The target is a transcription factor zinc-finger domain-containing protein from Bacillota.

Target sequence: MVFCPFCEGQGLICKADIVGKNIQIYICEECDSMWKTPKIEKENCYGFGDFMKEIGLKGLWSELQNVERL

Starting nanobody, numbered sequentially along the chain: QVQLVESGGGLVQAGGSLRLSCAASRRIFVTHNIAWFRQAPGKEREFVAKIESRYGTTTYGDSVKGRFTISRDKGKNTVYLQMDSLKPEDTAVYYCAANGAFTSSIEEEYFKYWGQGTQVTVSS

Predicted complex (target, then binder):
Amino acid sequence: MVFCPFCEGQGLICKADIVGKNIQIYICEECDSMWKTPKIEKENCYGFGDFMKEIGLKGLWSELQNVERL
Amino acid sequence: QVQLVESGGGLVQAGGSLRLSCAASRRIFVTHNIAWFRQAPGKEREFVAKIESRYGTTTYGDSVKGRFTISRDKGKNTVYLQMDSLKPEDTAVYYCAANGAFTSSIEEEYFKYWGQGTQVTVSS
Repeated sequence: MVFCPFCEGQGLICKADIVGKNIQIYICEECDSMWKTPKIEKENCYGFGDFMKEIGLKGLWSELQNVERL
Repeated sequence: QVQLVESGGGLVQAGGSLRLSCAASRRIFVTHNIAWFRQAPGKEREFVAKIESRYGTTTYGDSVKGRFTISRDKGKNTVYLQMDSLKPEDTAVYYCAANGAFTSSIEEEYFKYWGQGTQVTVSS
């Protein structure tokens, strides 16, 4: 298990694929902080919604597939 | 398991005040923004107010701005909605809801957790 650095031990990091984009992300299942790589640090974080909007998506969890906790 | 619980609803006369409480689990309180929505009979659910987890930034719907105040007590994992200058149009079921702390949207489809609702009735 990999814990989100923002969630006081309450959030777990998942690996997920963005439907239709051939992009894999790492995302906290609670706070929606996300990373483009498995290096989970406070400094290299994105907001899931903001990132998805930039690539033409809404930023909903239904837009993710193959969701798996690390 | 119940993650969000509203309380404080009731009957109040127009011009009166009421304070709603949303008790959150510790997990939800630290990982999510907490918001209030309301739904009047025959209407769609509408956004009322939100307080952000990380910085405490507040956002209000246009129909309640200046009359309602959202706040929190971090020690009690509780969010409050102070409702002043109440109007009959404020009559609704009020819901507490939560979206991820890194989510900026106020649209209800982004909210993962919802309370059961508490009735507020404002009589004329």

All structures and binding outcomes here are computed predictions, not measurements.

## Step 1: R26K

Against this target, the R26K variant is predicted to be about as good a binder as the starting design. In the binder's CDR1, R26 forms a salt bridge with target E8, whereas lysine keeps the charge but finds no steady partner. The bridge therefore seems dispensable. The swap is not kept.

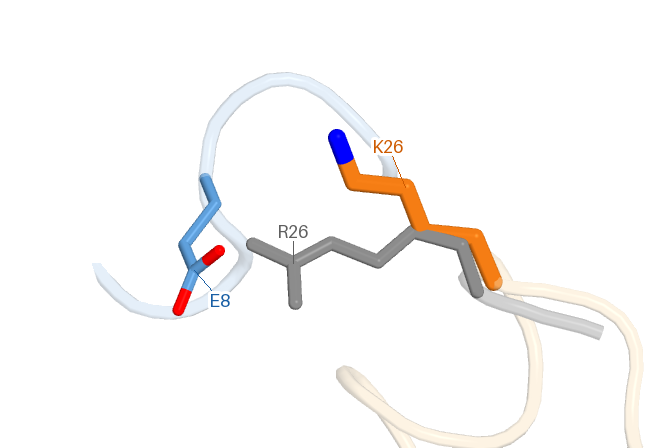
R26K beside target E8, with the old side chain in gray, the new one in orange and target residues in blue. Only one of the repeated predictions is pictured each time, with dashes for its possible hydrogen bonds; the discussion ignores those that don't recur across predictions.

## Step 2: R27W

Once R27W is in place, the binder is expected to hold the target more loosely. R27, also in CDR1, lies against target Q10 and E30 and pairs its charge with E30. The tryptophan variant cannot be placed reliably on the target, plausibly because a bulky, neutral ring cannot replace that pairing. R27 stays.

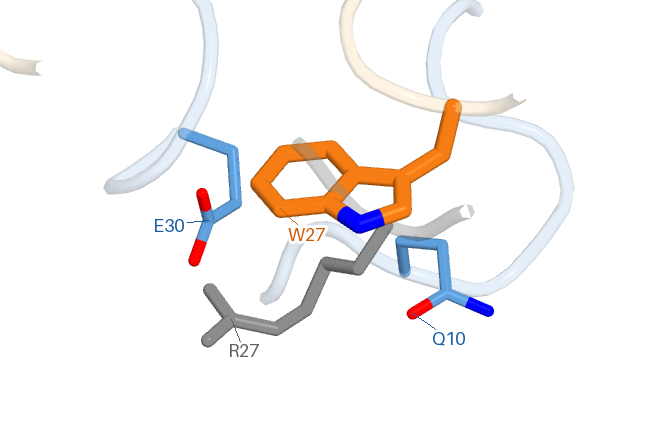
R27W with target Q10 and E30.

## Step 3: Y113R

With Y113R, predicted binding goes down. Y113 in CDR3 donates a hydrogen bond to target E30. Arginine might seem a natural partner for that acid, but the variant has no dependable binding geometry, so the cause of the loss is unclear. Tyrosine is retained.

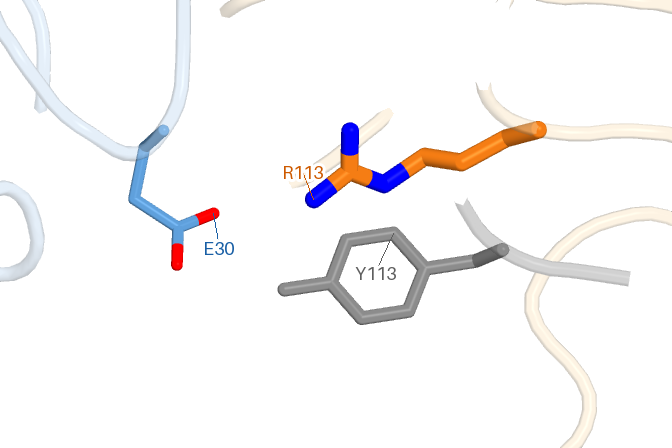
Y113R with target E30.

## Step 4: G100P

The G100P variant is predicted to be a far better binder than the starting design. Glycine in CDR3 only grazes target E30, C31 and D32, while proline rests against C31 and D32. Binder R54 gains contact with target F6, and binder F102 with target G47, although hydrogen bonds from binder T103 and K112 are lost.

The proline ring probably fills unused space and stiffens the loop beside A101 and F102, whose backbones hydrogen-bond to that of target C31. G100P is carried forward.

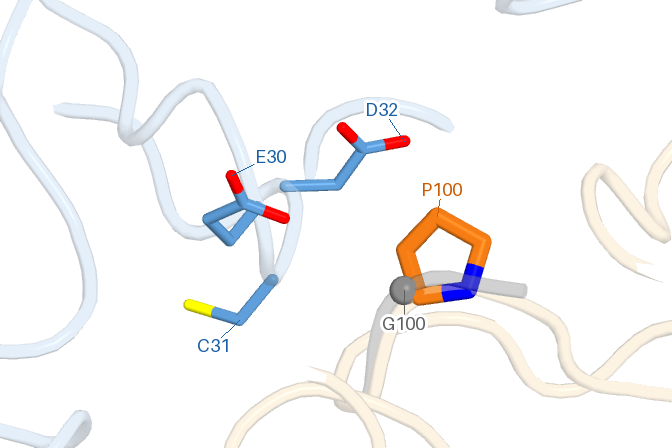
G100P with target E30, C31 and D32.

## Step 5: H32K

Once H32K is added, the binder is expected to hold the target about as before. H32 in CDR1 leans on target E30; lysine instead makes a salt bridge with E30 and a hydrogen bond to its backbone. The cost of ordering and desolvating a flexible, charged chain may cancel these gains. H32 stays.

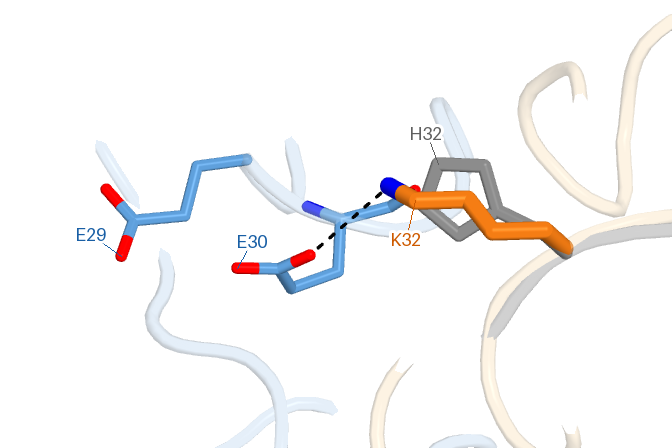
H32K with target E29 and E30.

## Step 6: T31R

With T31R, predicted binding falls sharply. T31 in CDR1 nestles against target C7 and E30, and the arginine variant finds no reliable placement. The site probably lacks room for a long side chain, even one whose charge complements E30. The swap is dropped.

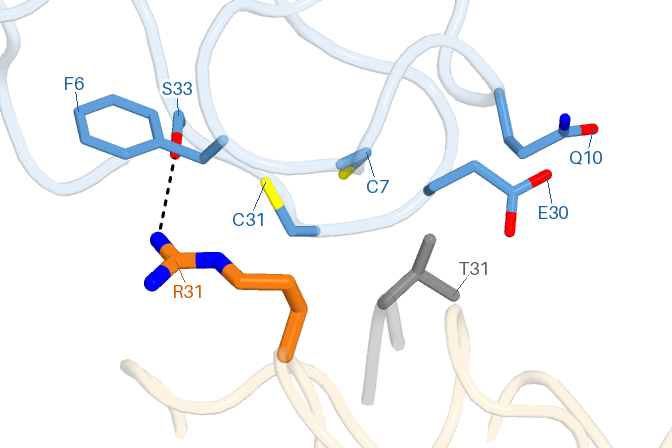
T31R among target residues including C7, Q10, E30 and C31.

## Step 7: V30Y

The V30Y variant is modelled as a far worse binder than the best design so far. V30 in CDR1 touches target C7 and E8. Tyrosine keeps only the E8 contact, and binder R26 loses its salt bridge to E8. Since losing that bridge is tolerated in step 1, a poor fit of the large ring is the likelier cause. Valine remains.

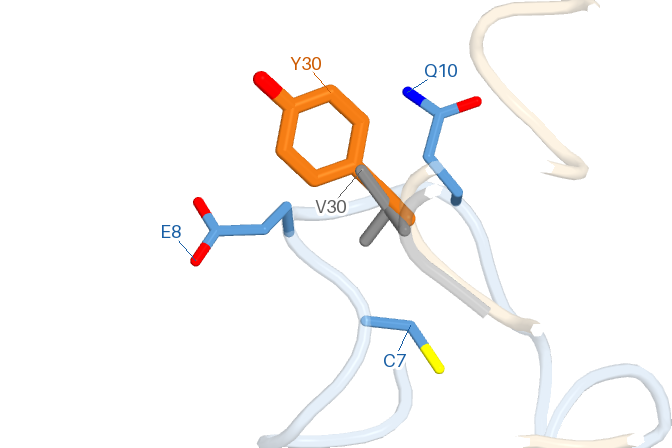
V30Y with target C7, E8 and Q10.

## Step 8: R54Y+Y113I

Once R54Y+Y113I is introduced, the binder is predicted to bind more loosely. In CDR2, tyrosine preserves R54's contact with target F6 but trades a hydrogen bond to target S33 for one to target K42. Binder Y113 now only brushes target E30, and isoleucine makes no lasting contact.

Binder R27 and H32 also lose their packing against target E30, as does binder F102 against target G47. The loss cannot be assigned to either swap alone, and neither is kept.

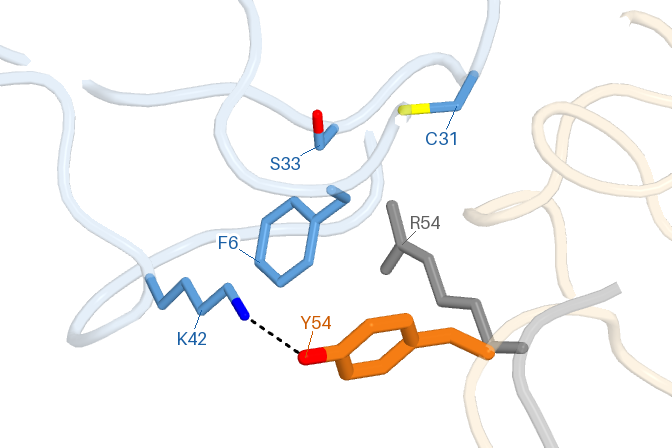
R54Y with target F6, C31, S33 and K42.

## Step 9: R54V

With R54V, computed binding goes down. Valine still meets target F6, but its side chain cannot hydrogen-bond to target S33. In CDR1, R27 loses its packing against target Q10 and E30, and H32 against E30. Arginine's reach and polar tip may help seat the whole binder, and it is retained.

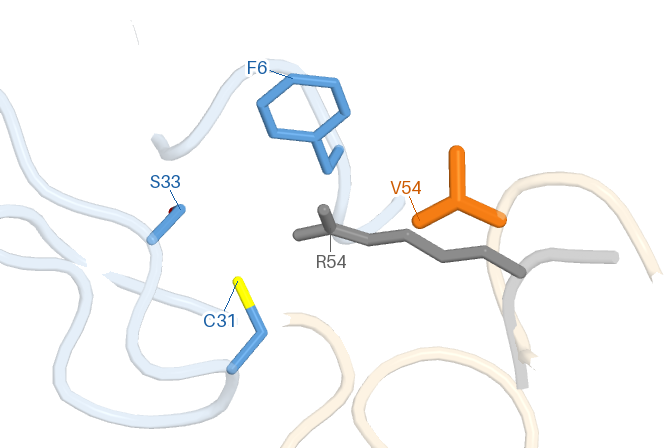
R54V with target F6, C31 and S33.

## Step 10: R27H+F102L

The R27H+F102L variant is predicted to be a far worse binder than the best design so far. Before the swaps, binder R27 pairs with target E30, and binder F102 spreads over target S33, C45, Y46 and G47. Afterward, no trustworthy arrangement emerges. Histidine is shorter than arginine and mostly neutral, while leucine lacks phenylalanine's flat face, so either could be responsible. Both are discarded.

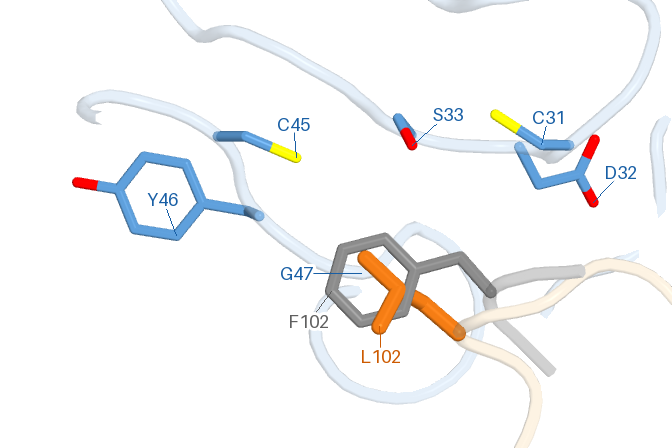
F102L with target C31, D32, S33, C45, Y46 and G47.

## Step 11: R27F+R54K

Once R27F+R54K is in place, the binder is expected to bind far more loosely. Its position on the target becomes uncertain. Phenylalanine cannot reproduce R27's salt bridge to target E30, and lysine may not match R54's contacts with target F6 and S33. The result fits a need for arginine at binder position 27 without isolating it. Both arginines stay.

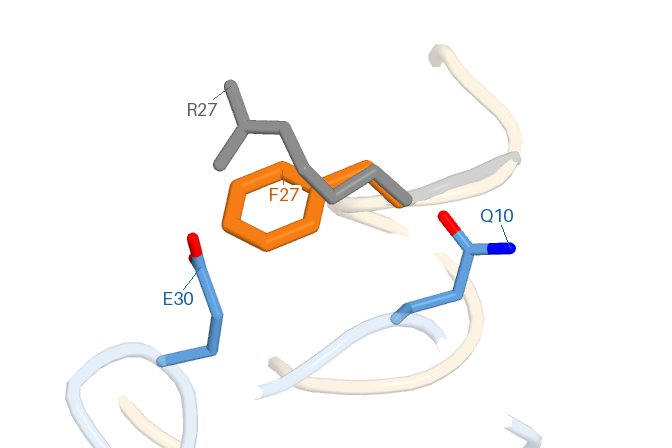
R27F, laid onto the earlier design's pose, with target Q10 and E30.

## Step 12: T103V

With T103V, predicted binding drops steeply. T103 in CDR3 only skims target D32, while valine sits against it, so the contacts alone do not explain the loss. One possibility is that replacing a hydroxyl with a methyl group screens the acid from water without offering it a polar partner. Threonine is kept.

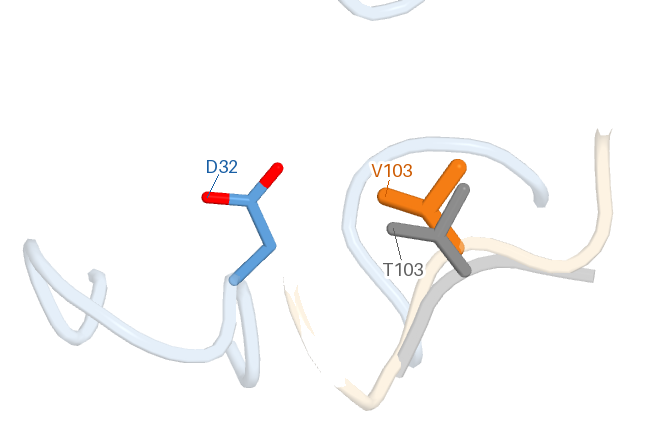
T103V with target D32.

## Step 13: R26P

The R26P variant is modelled as a worse binder than the best design so far. Proline gives up the salt bridge to target E8 and makes no stable contact. Binder R27 also loses its packing against target Q10, and binder H32 against target E30. Because lysine loses the same bridge harmlessly, proline's backbone constraint probably distorts CDR1. The swap is set aside.

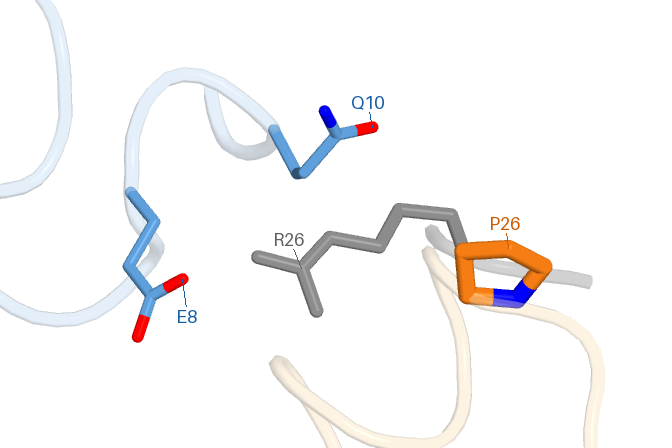
R26P with target E8 and Q10.

## Step 14: T31S

Once T31S is made, the binder is predicted to hold the target more tightly. Serine touches target C7 and E30 just as threonine does, so no new partner accounts for the gain. Shedding a methyl group may ease a close fit, consistent with the result for arginine here. T31S joins G100P in the best design so far.

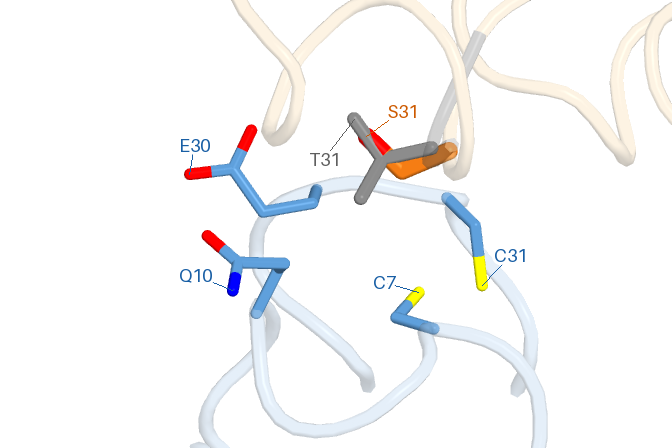
T31S with target C7, Q10, E30 and C31.

## Step 15: H32Y

With H32Y, computed binding goes down. In the current design, H32 lies against target E30 and hydrogen-bonds to its backbone. Tyrosine does both and adds a bond to the E30 side chain, but binder S31 loses contact with target C7, and binder F102 its packing against target F6 and C31. The larger ring seems to gain its bond at the expense of the surrounding fit. Histidine stays.

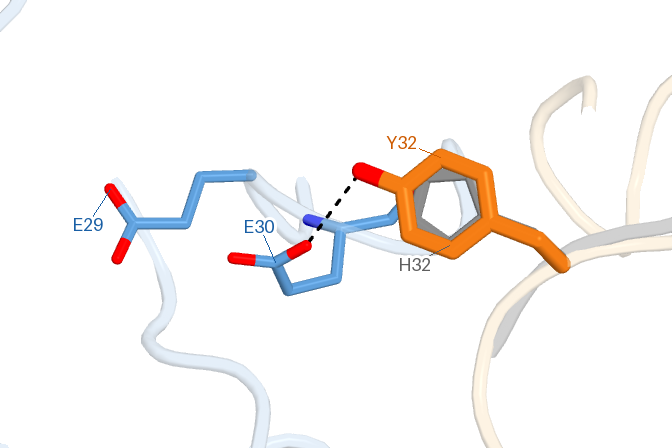
H32Y with target E29 and E30.

## Step 16: S31I+F102L

The S31I+F102L variant is predicted to be a far worse binder than the best design so far. Binder S31 fits against target C7 and E30, and binder F102 covers a patch including target F6, S33 and C45; the variant has no convincing placement. Isoleucine may crowd position 31, but leucine at 102 is never tested alone, so their effects cannot be separated. Neither is kept.

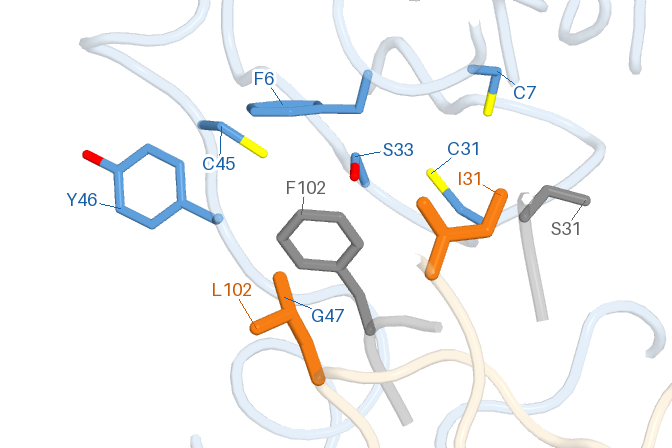
S31I+F102L among target residues including F6, C7, C31, S33 and C45.

## Step 17: P100H

Once P100H is introduced, the binder is expected to bind far more loosely. P100 sits against target C31 and D32, while the histidine variant settles into no reliable binding mode. Histidine is larger and frees the backbone, which supports the idea that proline contributes both compactness and rigidity. Proline remains.

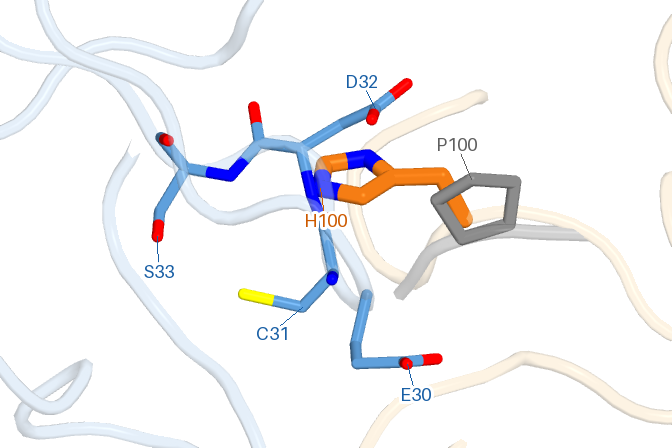
P100H, laid onto the earlier design's pose, with target E30, C31, D32 and S33.

## Step 18: R26Y+F102M

With R26Y+F102M, predicted binding goes up. At binder position 26, the salt bridge to target E8 gives way to a ring lying against E8 and Q10. Binder M102 keeps the backbone hydrogen bond to target C31 and the contacts with D32, S33 and G47, but gives up packing against F6, C31 and C45. Binder R54 regains its hydrogen bond to target S33.

Tyrosine may offer a broader surface, and flexible methionine may adapt well to its patch, but neither can be credited alone. Both are carried forward.

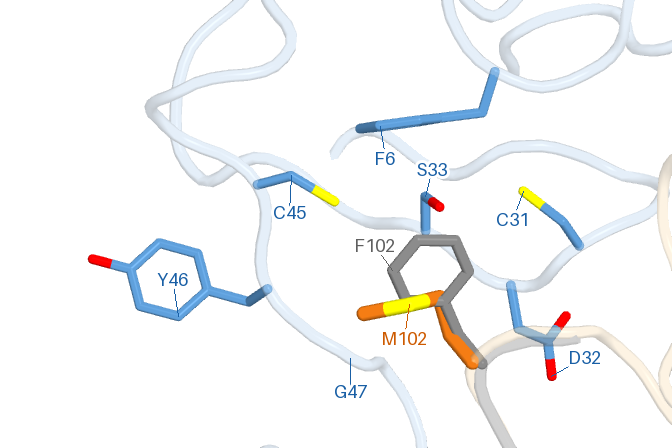
F102M among target residues including F6, C31, D32, S33 and G47.

## Step 19: E109N

The E109N variant is predicted to be a worse binder than the best design so far. E109 in CDR3 forms a salt bridge with target K58. Shorter, neutral asparagine has no steady partner, and binder Y110 stops packing against K58. The charge pair probably holds the lysine where the tyrosine can meet it. E109 stays.

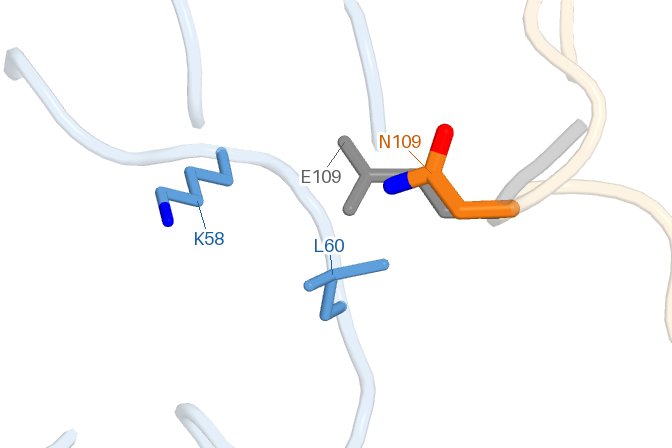
E109N with target K58 and L60.

## The resulting design

The best design overall carries R26Y+T31S+G100P+F102M. It is predicted to bind far better than the starting nanobody, and its interface is modelled with confidence.

Final sequence: QVQLVESGGGLVQAGGSLRLSCAASYRIFVSHNIAWFRQAPGKEREFVAKIESRYGTTTYGDSVKGRFTISRDKGKNTVYLQMDSLKPEDTAVYYCAANPAMTSSIEEEYFKYWGQGTQVTVSS

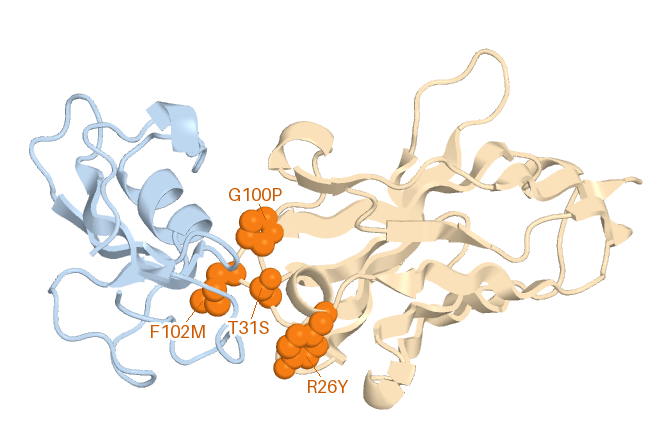
The whole final complex, with the target in pale blue, the binder in pale orange and the side chains that differ from the start as orange spheres.

## What this target wants

The predictions favor a close fit around target E30 to S33. In CDR3, this means compact, rigid proline at 100, the clearest single gain, beside backbone hydrogen bonds from binder positions 101 and 102 to target C31. Position 102 accommodates phenylalanine or, together with Y26, methionine. Polar threonine is preferred to valine at 103, and acidic E109 with aromatic Y110 engages target K58.

In CDR1, the predictions favor arginine at 27 to pair with target E30, and small side chains, valine at 30 and serine at 31, near target C7 and E8. Position 32 takes histidine or lysine, and position 26 needs no positive charge. In CDR2, arginine at 54 suits target F6 and S33.

The models argue against bulk at binder positions 30 and 31, tyrosine at 32, aromatic rings at 27, proline at 26, histidine at 100, valine at 54 or 103, arginine at 113 and loss of the charge at 109. Leucine at 102 is suspect, though seen only in paired swaps. An added hydrogen bond or salt bridge does not by itself improve predicted binding here; preserving the fit of the loops appears to matter more.